Researcher: The target is beta-lactamase from Hydrogenimonas.

Target sequence: MEEKQYTLDEAIELYENEKYEESLKALKQHKKNAEAQYYLGMIYYEGFGVEKDIETAKYWFKRASRQGSLDGEYMLLCCEGNTTSCCKA

Starting binder: QSPFELLAKQRHYLKKNYKLSKEEREIAEPFGRANLQYVKEQLGKLSDEEIKEELRRRFDAFLAELERVRAQ

Predicted structure:
Amino acid sequence: MEEKQYTLDEAIELYENEKYEESLKALKQHKKNAEAQYYLGMIYYEGFGVEKDIETAKYWFKRASRQGSLDGEYMLLCCEGNTTSCCKA
Amino acid sequence: QSPFELLAKQRHYLKKNYKLSKEEREIAEPFGRANLQYVKEQLGKLSDEEIKEELRRRFDAFLAELERVRAQ
């Protein structure tokens, strides 16, 4: 079984280069890190390389927010609001 | 685009296009939190567009000051 090991920086770089399926795999190796949790949320929020899943996105954003991530807090509030540009509310 | 989504995009832009020093990060974090508080206070009082206009003005001013200080 092949298992690539990624650093957090590599996982984020994959995301920024729009290699979302590989980024998702890499980010899952860092599930406890607040920054990785934010990017996991973004992947499910947008449906990047996966089916869009707002509940999963909110779960990850909330975890990031609980660790002090300002980005996570912004996106959690976005998902909980009823604006036309957020979470298809 | 919600005001909260704009805040996230502004913070991403700052992280991506600037390599902030420790001192600069210590200034950027309270800036972001103050803007969040502003949105919470004005939501339901101002339109989303009025809120976003103010956020853009604040961000432009923050970037201008950052570049001014760095140029010294």

Modeller: Every structure and outcome here is a computed prediction, with no laboratory measurement behind it.

Researcher: The first variant is Lys22Glu, in the binder's second helix, where the lysine has no lasting contact with the target. What does it do to affinity?

Modeller: It raises predicted affinity and becomes the running best. Glu22 makes no lasting contact either, so the contacts don't explain the gain.

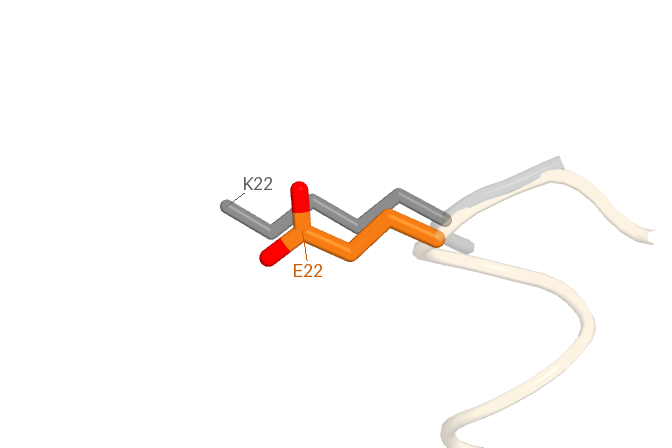
Lys22Glu, with the old side chain gray and the new one orange; target residues, blue in close-ups, are too distant to appear. Throughout, dashed lines are the polar contacts of just the one model drawn; some don't hold up in repeat predictions, and the text doesn't count them.

Researcher: Binder Leu36, in the second helix, rests against target Glu73, Tyr74 and Leu77. Could Leu36Tyr weaken the interaction?

Modeller: Yes, it is predicted to weaken it greatly. The binder can no longer be placed reliably on the target. A rigid aromatic ring may be too bulky for the space leucine fills.

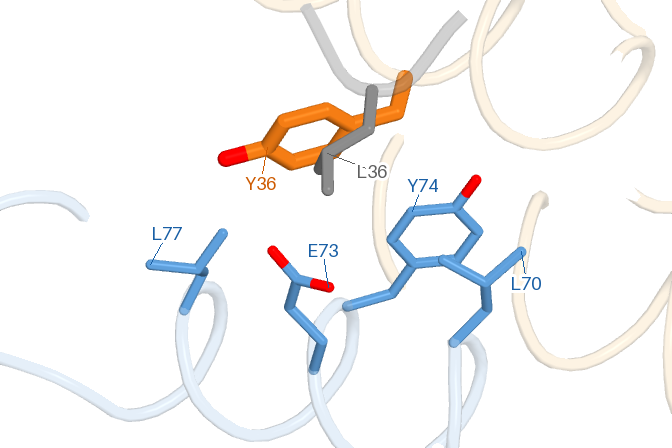
Leu36Tyr beside target Leu70, Glu73, Tyr74 and Leu77.

Researcher: In the binder's first helix, Phe4 lies against target Leu77 and Cys78. What's Phe4Leu likely to do to binding?

Modeller: Diminish it sharply, by prediction, leaving no dependable bound arrangement. Leucine is still hydrophobic, but probably covers this patch less fully than the broad ring.

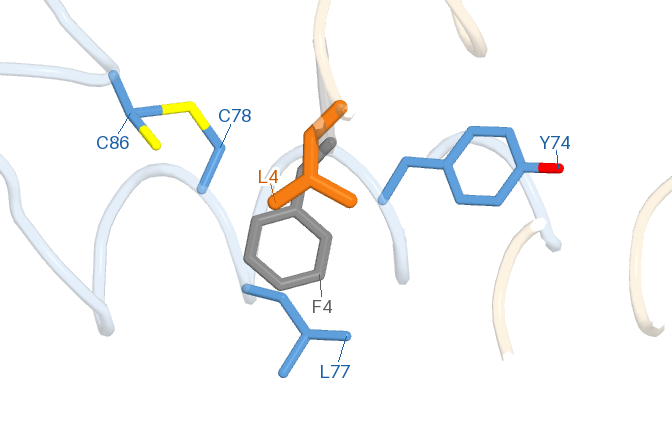
Phe4Leu with target Tyr74, Leu77, Cys78 and Cys86.

Researcher: One turn along, binder Ala8 touches target Tyr74 and Met75. How does Ala8Lys affect affinity?

Modeller: Predicted affinity falls steeply, and the binder's placement becomes uncertain. Lysine probably forces a long, charged side chain into a snug, largely nonpolar spot.

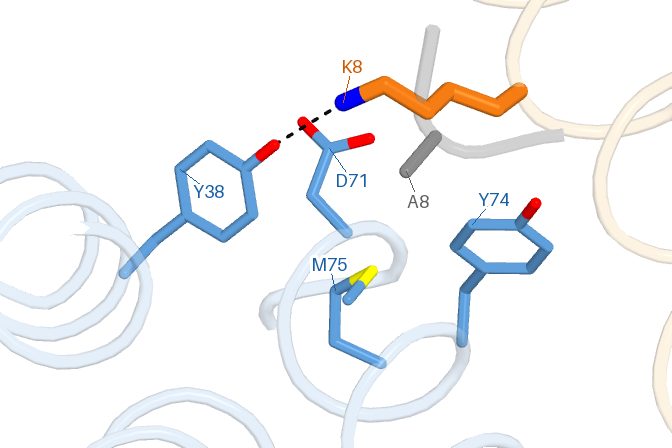
Ala8Lys with target Tyr38, Asp71, Tyr74 and Met75.

Researcher: The backbone of binder Gly32, in the second helix, hydrogen bonds to target Tyr74. Could Gly32Ser weaken the interaction?

Modeller: Yes, the modelled interaction is weaker. The backbone bond survives, and binder Phe4 gains contact with target Tyr74. However, binder Arg33 loses its hydrogen bond to the backbone of target Gly68 and its salt bridge with target Glu73. Adding a side chain may shift the helix enough to displace that neighbouring arginine.

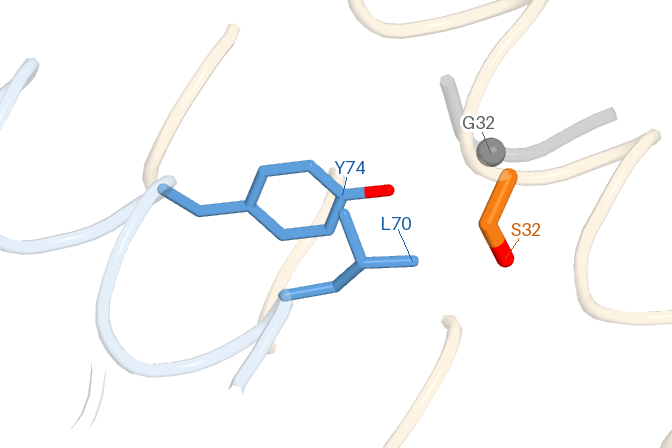
Gly32Ser beside target Leu70 and Tyr74.

Researcher: Binder Ser2, in a loop, only grazes target Cys78. What's Ser2Thr likely to do to binding?

Modeller: It is expected to diminish it. Thr2 settles against target Ser85 and Cys86, so added contact need not mean improvement. The contacts leave the loss unexplained.

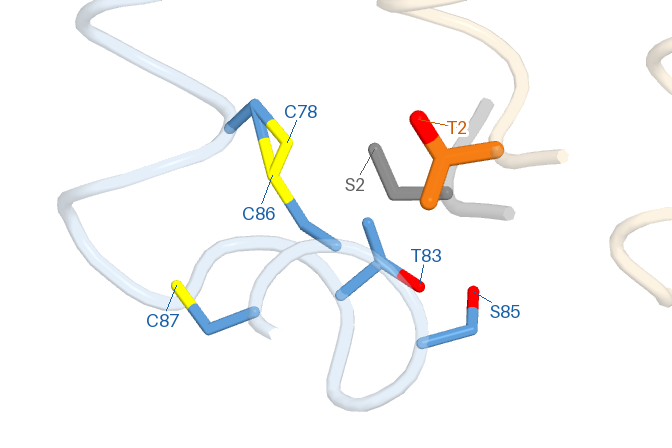
Ser2Thr with target Cys78, Thr83, Ser85, Cys86 and Cys87.

Researcher: Ser2Tyr and Leu36Trp together replace that serine and the binder leucine touching target Glu73, Tyr74 and Leu77. What happens to affinity?

Modeller: Computed affinity drops heavily, and no trustworthy complex emerges. Tryptophan may crowd position 36, as tyrosine seems to, but this pair cannot separate the two effects.

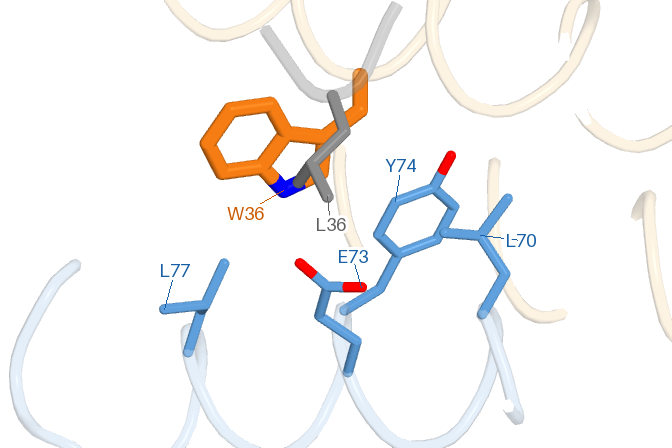
Leu36Trp with target Leu70, Glu73, Tyr74 and Leu77.

Researcher: Binder Leu7, in the first helix, leans on target Tyr74. Could Leu7Ile weaken the interaction?

Modeller: Yes, severely in the prediction, with no clear docking position. Isoleucine is the same size but branches nearer the backbone, which may spoil the fit against the ring and suit the helix less well.

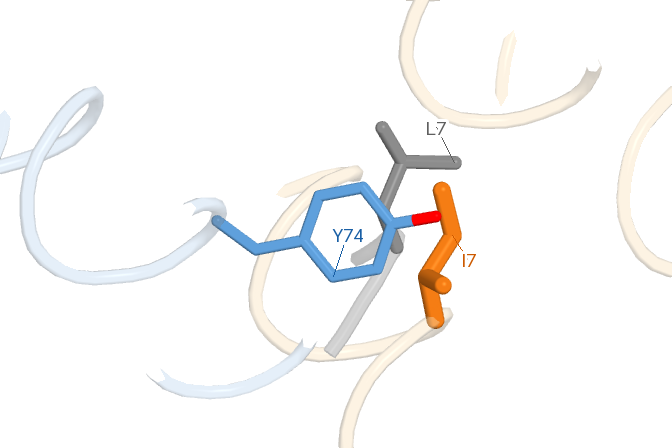
Leu7Ile beside target Tyr74.

Researcher: Binder Phe4 touches target Leu77 and Cys78, while binder Leu36 touches target Glu73, Tyr74 and Leu77. What's swapping them, with Phe4Leu and Leu36Phe, likely to do to binding?

Modeller: Predicted binding is much poorer, and the bound arrangement is unresolved. Phe4Leu already does badly alone, and moving the ring to the other helix apparently fails to compensate.

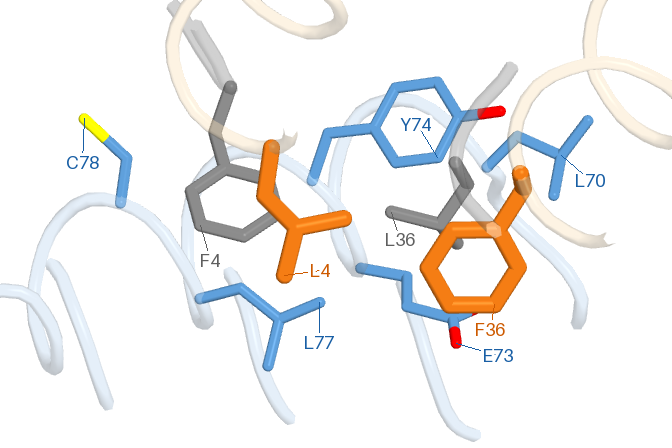
Leu36Phe and Phe4Leu with target Leu70, Glu73, Tyr74, Leu77 and Cys78.

Researcher: What does Leu36Phe alone do to affinity, at that same contact with target Glu73, Tyr74 and Leu77?

Modeller: It greatly reduces predicted affinity, again without a reliable placement. Phenylalanine lacks tyrosine's hydroxyl, so the shared problem is probably the ring's bulk or shape.

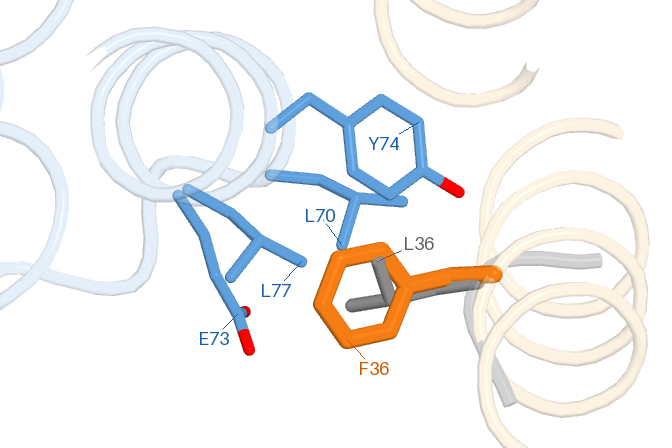
Leu36Phe beside target Leu70, Glu73, Tyr74 and Leu77.

Researcher: Back at binder Ala8, which sits against target Tyr74 and Met75, could Ala8Tyr weaken the interaction?

Modeller: Yes, it is predicted to. Tyr8 keeps target Met75 and reaches target Met42, but gives up target Tyr74. Taken with the lysine variant, this suggests a small side chain fits best, though a ring is tolerated better than lysine's charged chain.

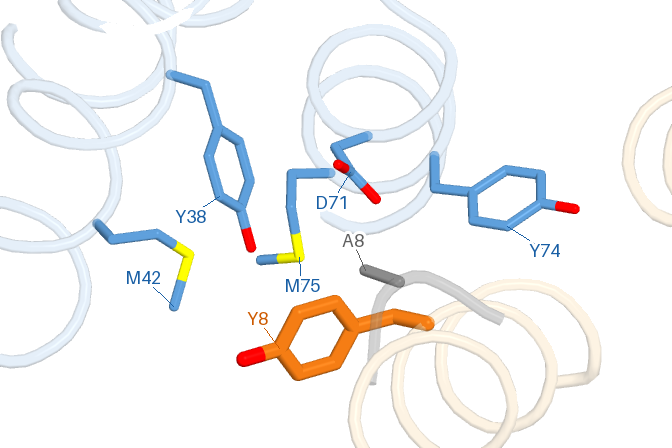
Ala8Tyr with target Tyr38, Met42, Asp71, Tyr74 and Met75.

Researcher: Binder Glu5, in the first helix, hydrogen bonds to target Tyr45 but lies near the like charge of target Glu46. What's Glu5His likely to do to binding?

Modeller: Little, by prediction, so the running best still carries only Lys22Glu. His5 just brushes target Cys78, Ser85 and Cys86, and binder Ala8 loses contact with target Met75. Relief from charge repulsion may offset the lost hydrogen bond and packing.

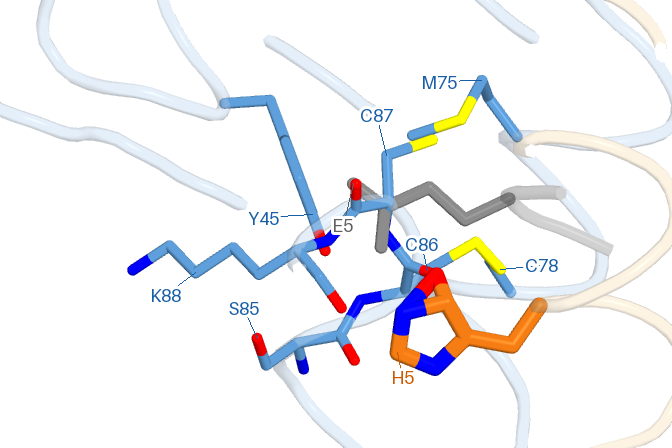
Glu5His with target residues including Tyr45, Met75, Cys78, Ser85 and Cys86.

Researcher: Binder Pro30, in the second helix, has no persistent target contact. What does Pro30Ser do to affinity?

Modeller: It raises predicted affinity greatly, and joins Lys22Glu in the running best. Ser30 has no persistent contact either, but binder Phe4 now also meets target Tyr74. Proline lacks the backbone hydrogen used in helical hydrogen bonds, so replacing it may steady the helix carrying binder Gly32, Arg33 and Leu36.

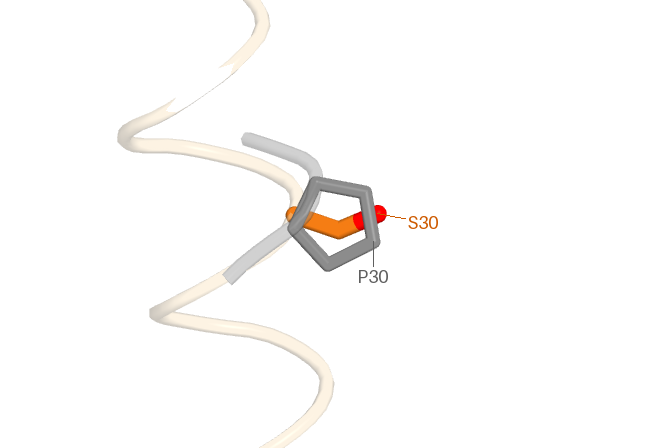
Pro30Ser, with no target residue near enough to be drawn.

Researcher: Neither binder Leu6, in the first helix, nor binder Lys19, in a loop, touches the target consistently. Could Leu6Phe with Lys19Asn weaken the interaction?

Modeller: Unlikely; the pair is predicted to strengthen it, and both enter the running best. Neither new residue holds a target contact, so the contacts offer no explanation, and neither mutation can be credited alone.

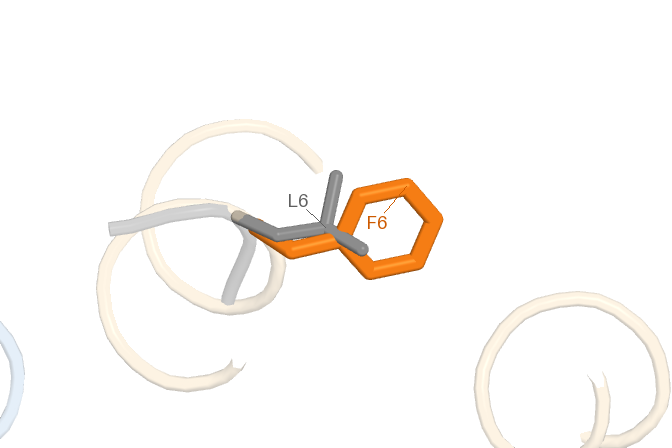
Leu6Phe, with no target residue close enough to show.

Researcher: In this running best, binder Phe4 touches target Tyr74, Leu77 and Cys78. What's Phe4Leu likely to do to binding here?

Modeller: It is expected to diminish it greatly. Leu4 keeps target Leu77 and Cys78 but misses Tyr74, and binder His12 loses a hydrogen bond to target Glu16. Leucine seems too small to span the patch.

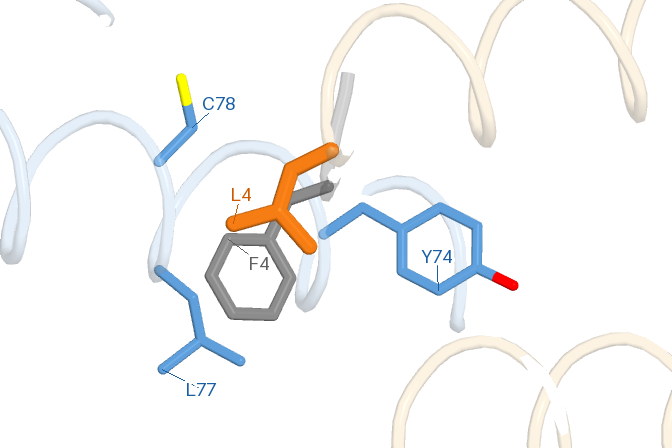
Phe4Leu beside target Tyr74, Leu77 and Cys78.

Researcher: What does Phe4Val do to affinity, replacing the same ring against target Tyr74, Leu77 and Cys78?

Modeller: Modelled affinity falls sharply. Val4 reaches only target Leu77. Binder Glu5 also stops resting against target Tyr45 and Met75 and is no longer close to target Glu46. The short side chain probably leaves a gap and changes how the helix sits.

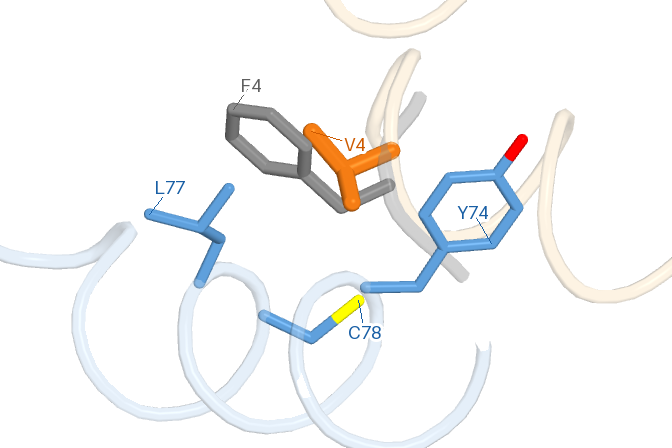
Phe4Val beside target Tyr74, Leu77 and Cys78.

Researcher: Binder Glu5 hydrogen bonds to target Tyr45 and lies against it and target Met75, near target Glu46. Binder Gly32 bonds through its backbone to target Tyr74. Could Glu5His with Gly32Pro weaken the interaction?

Modeller: Yes, the predicted loss is large, with no dependable complex. Proline is the likelier cause, since it can distort a helix and Glu5His alone changes little. That comparison comes from an earlier running best, though, and Gly32Pro is not isolated.

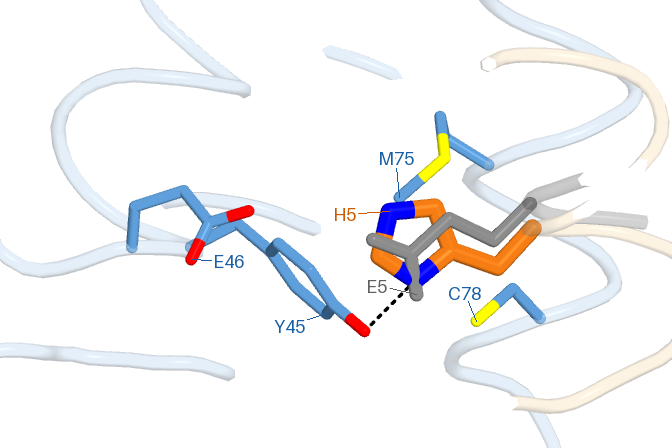
Glu5His with target Tyr45, Glu46, Met75 and Cys78.

Researcher: Phe4Tyr adds a hydroxyl to the binder ring lying on target Tyr74, Leu77 and Cys78. What's it likely to do to binding?

Modeller: Predicted binding stays about the same, and the running best keeps Phe4. Tyr4 holds the same contacts, which suggests the aromatic ring is what matters.

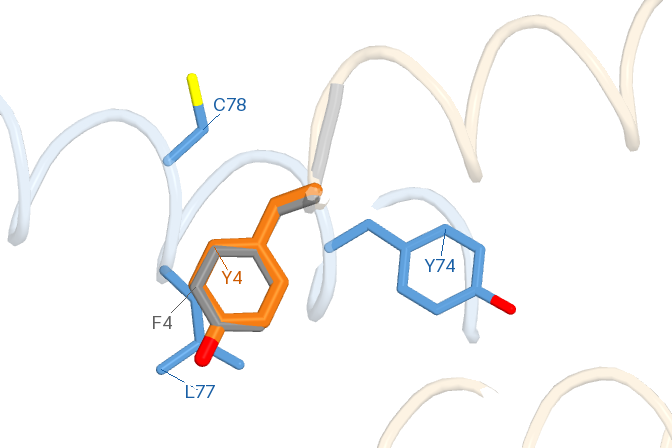
Phe4Tyr beside target Tyr74, Leu77 and Cys78.

Researcher: Which design ranks best overall?

Modeller: The one carrying Leu6Phe, Lys19Asn, Lys22Glu and Pro30Ser. It ranks far above the start, with a confidently predicted interface.

Its sequence: QSPFEFLAKQRHYLKKNYNLSEEEREIAESFGRANLQYVKEQLGKLSDEEIKEELRRRFDAFLAELERVRAQ

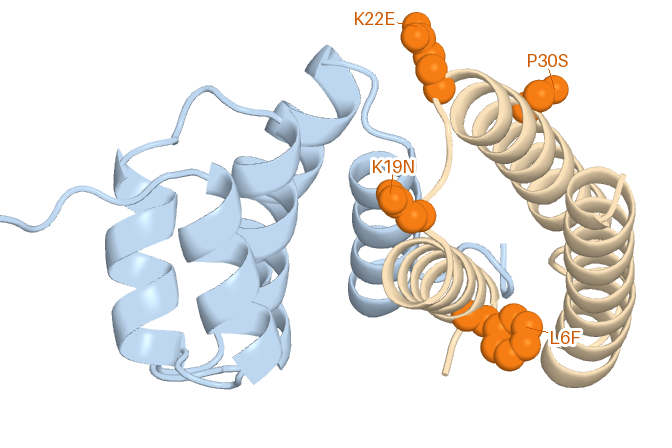
The whole final complex, with the target pale blue, the binder pale orange and side chains that differ from the start as orange spheres.

Researcher: What does this target want from a binder?

Modeller: The predictions favor two helices fitted closely around target Tyr74 and its neighbours. On the binder, that means an aromatic ring at position 4, leucines at 7 and 36, a small alanine at 8, and glycine at 32, whose backbone bonds to that tyrosine.

Polar contacts surround this core. Binder Arg11 and Lys15 pair with target Asp71, binder Arg33 and Lys40 with target Glu73, and binder His12 and Lys16 with target Glu16. Positive charges and hydrogen bond donors appear to suit these acidic partners, although no variant changes those positions. Binder Glu5 bonds to target Tyr45, but histidine there does about as well on its own.

The predictions argue against shrinking binder position 4, enlarging 8 or 32, and placing aromatics at 36, isoleucine at 7 or threonine at 2. They favor preserving the core while making changes outside the contact surface, most clearly replacing the helical proline at 30 with serine.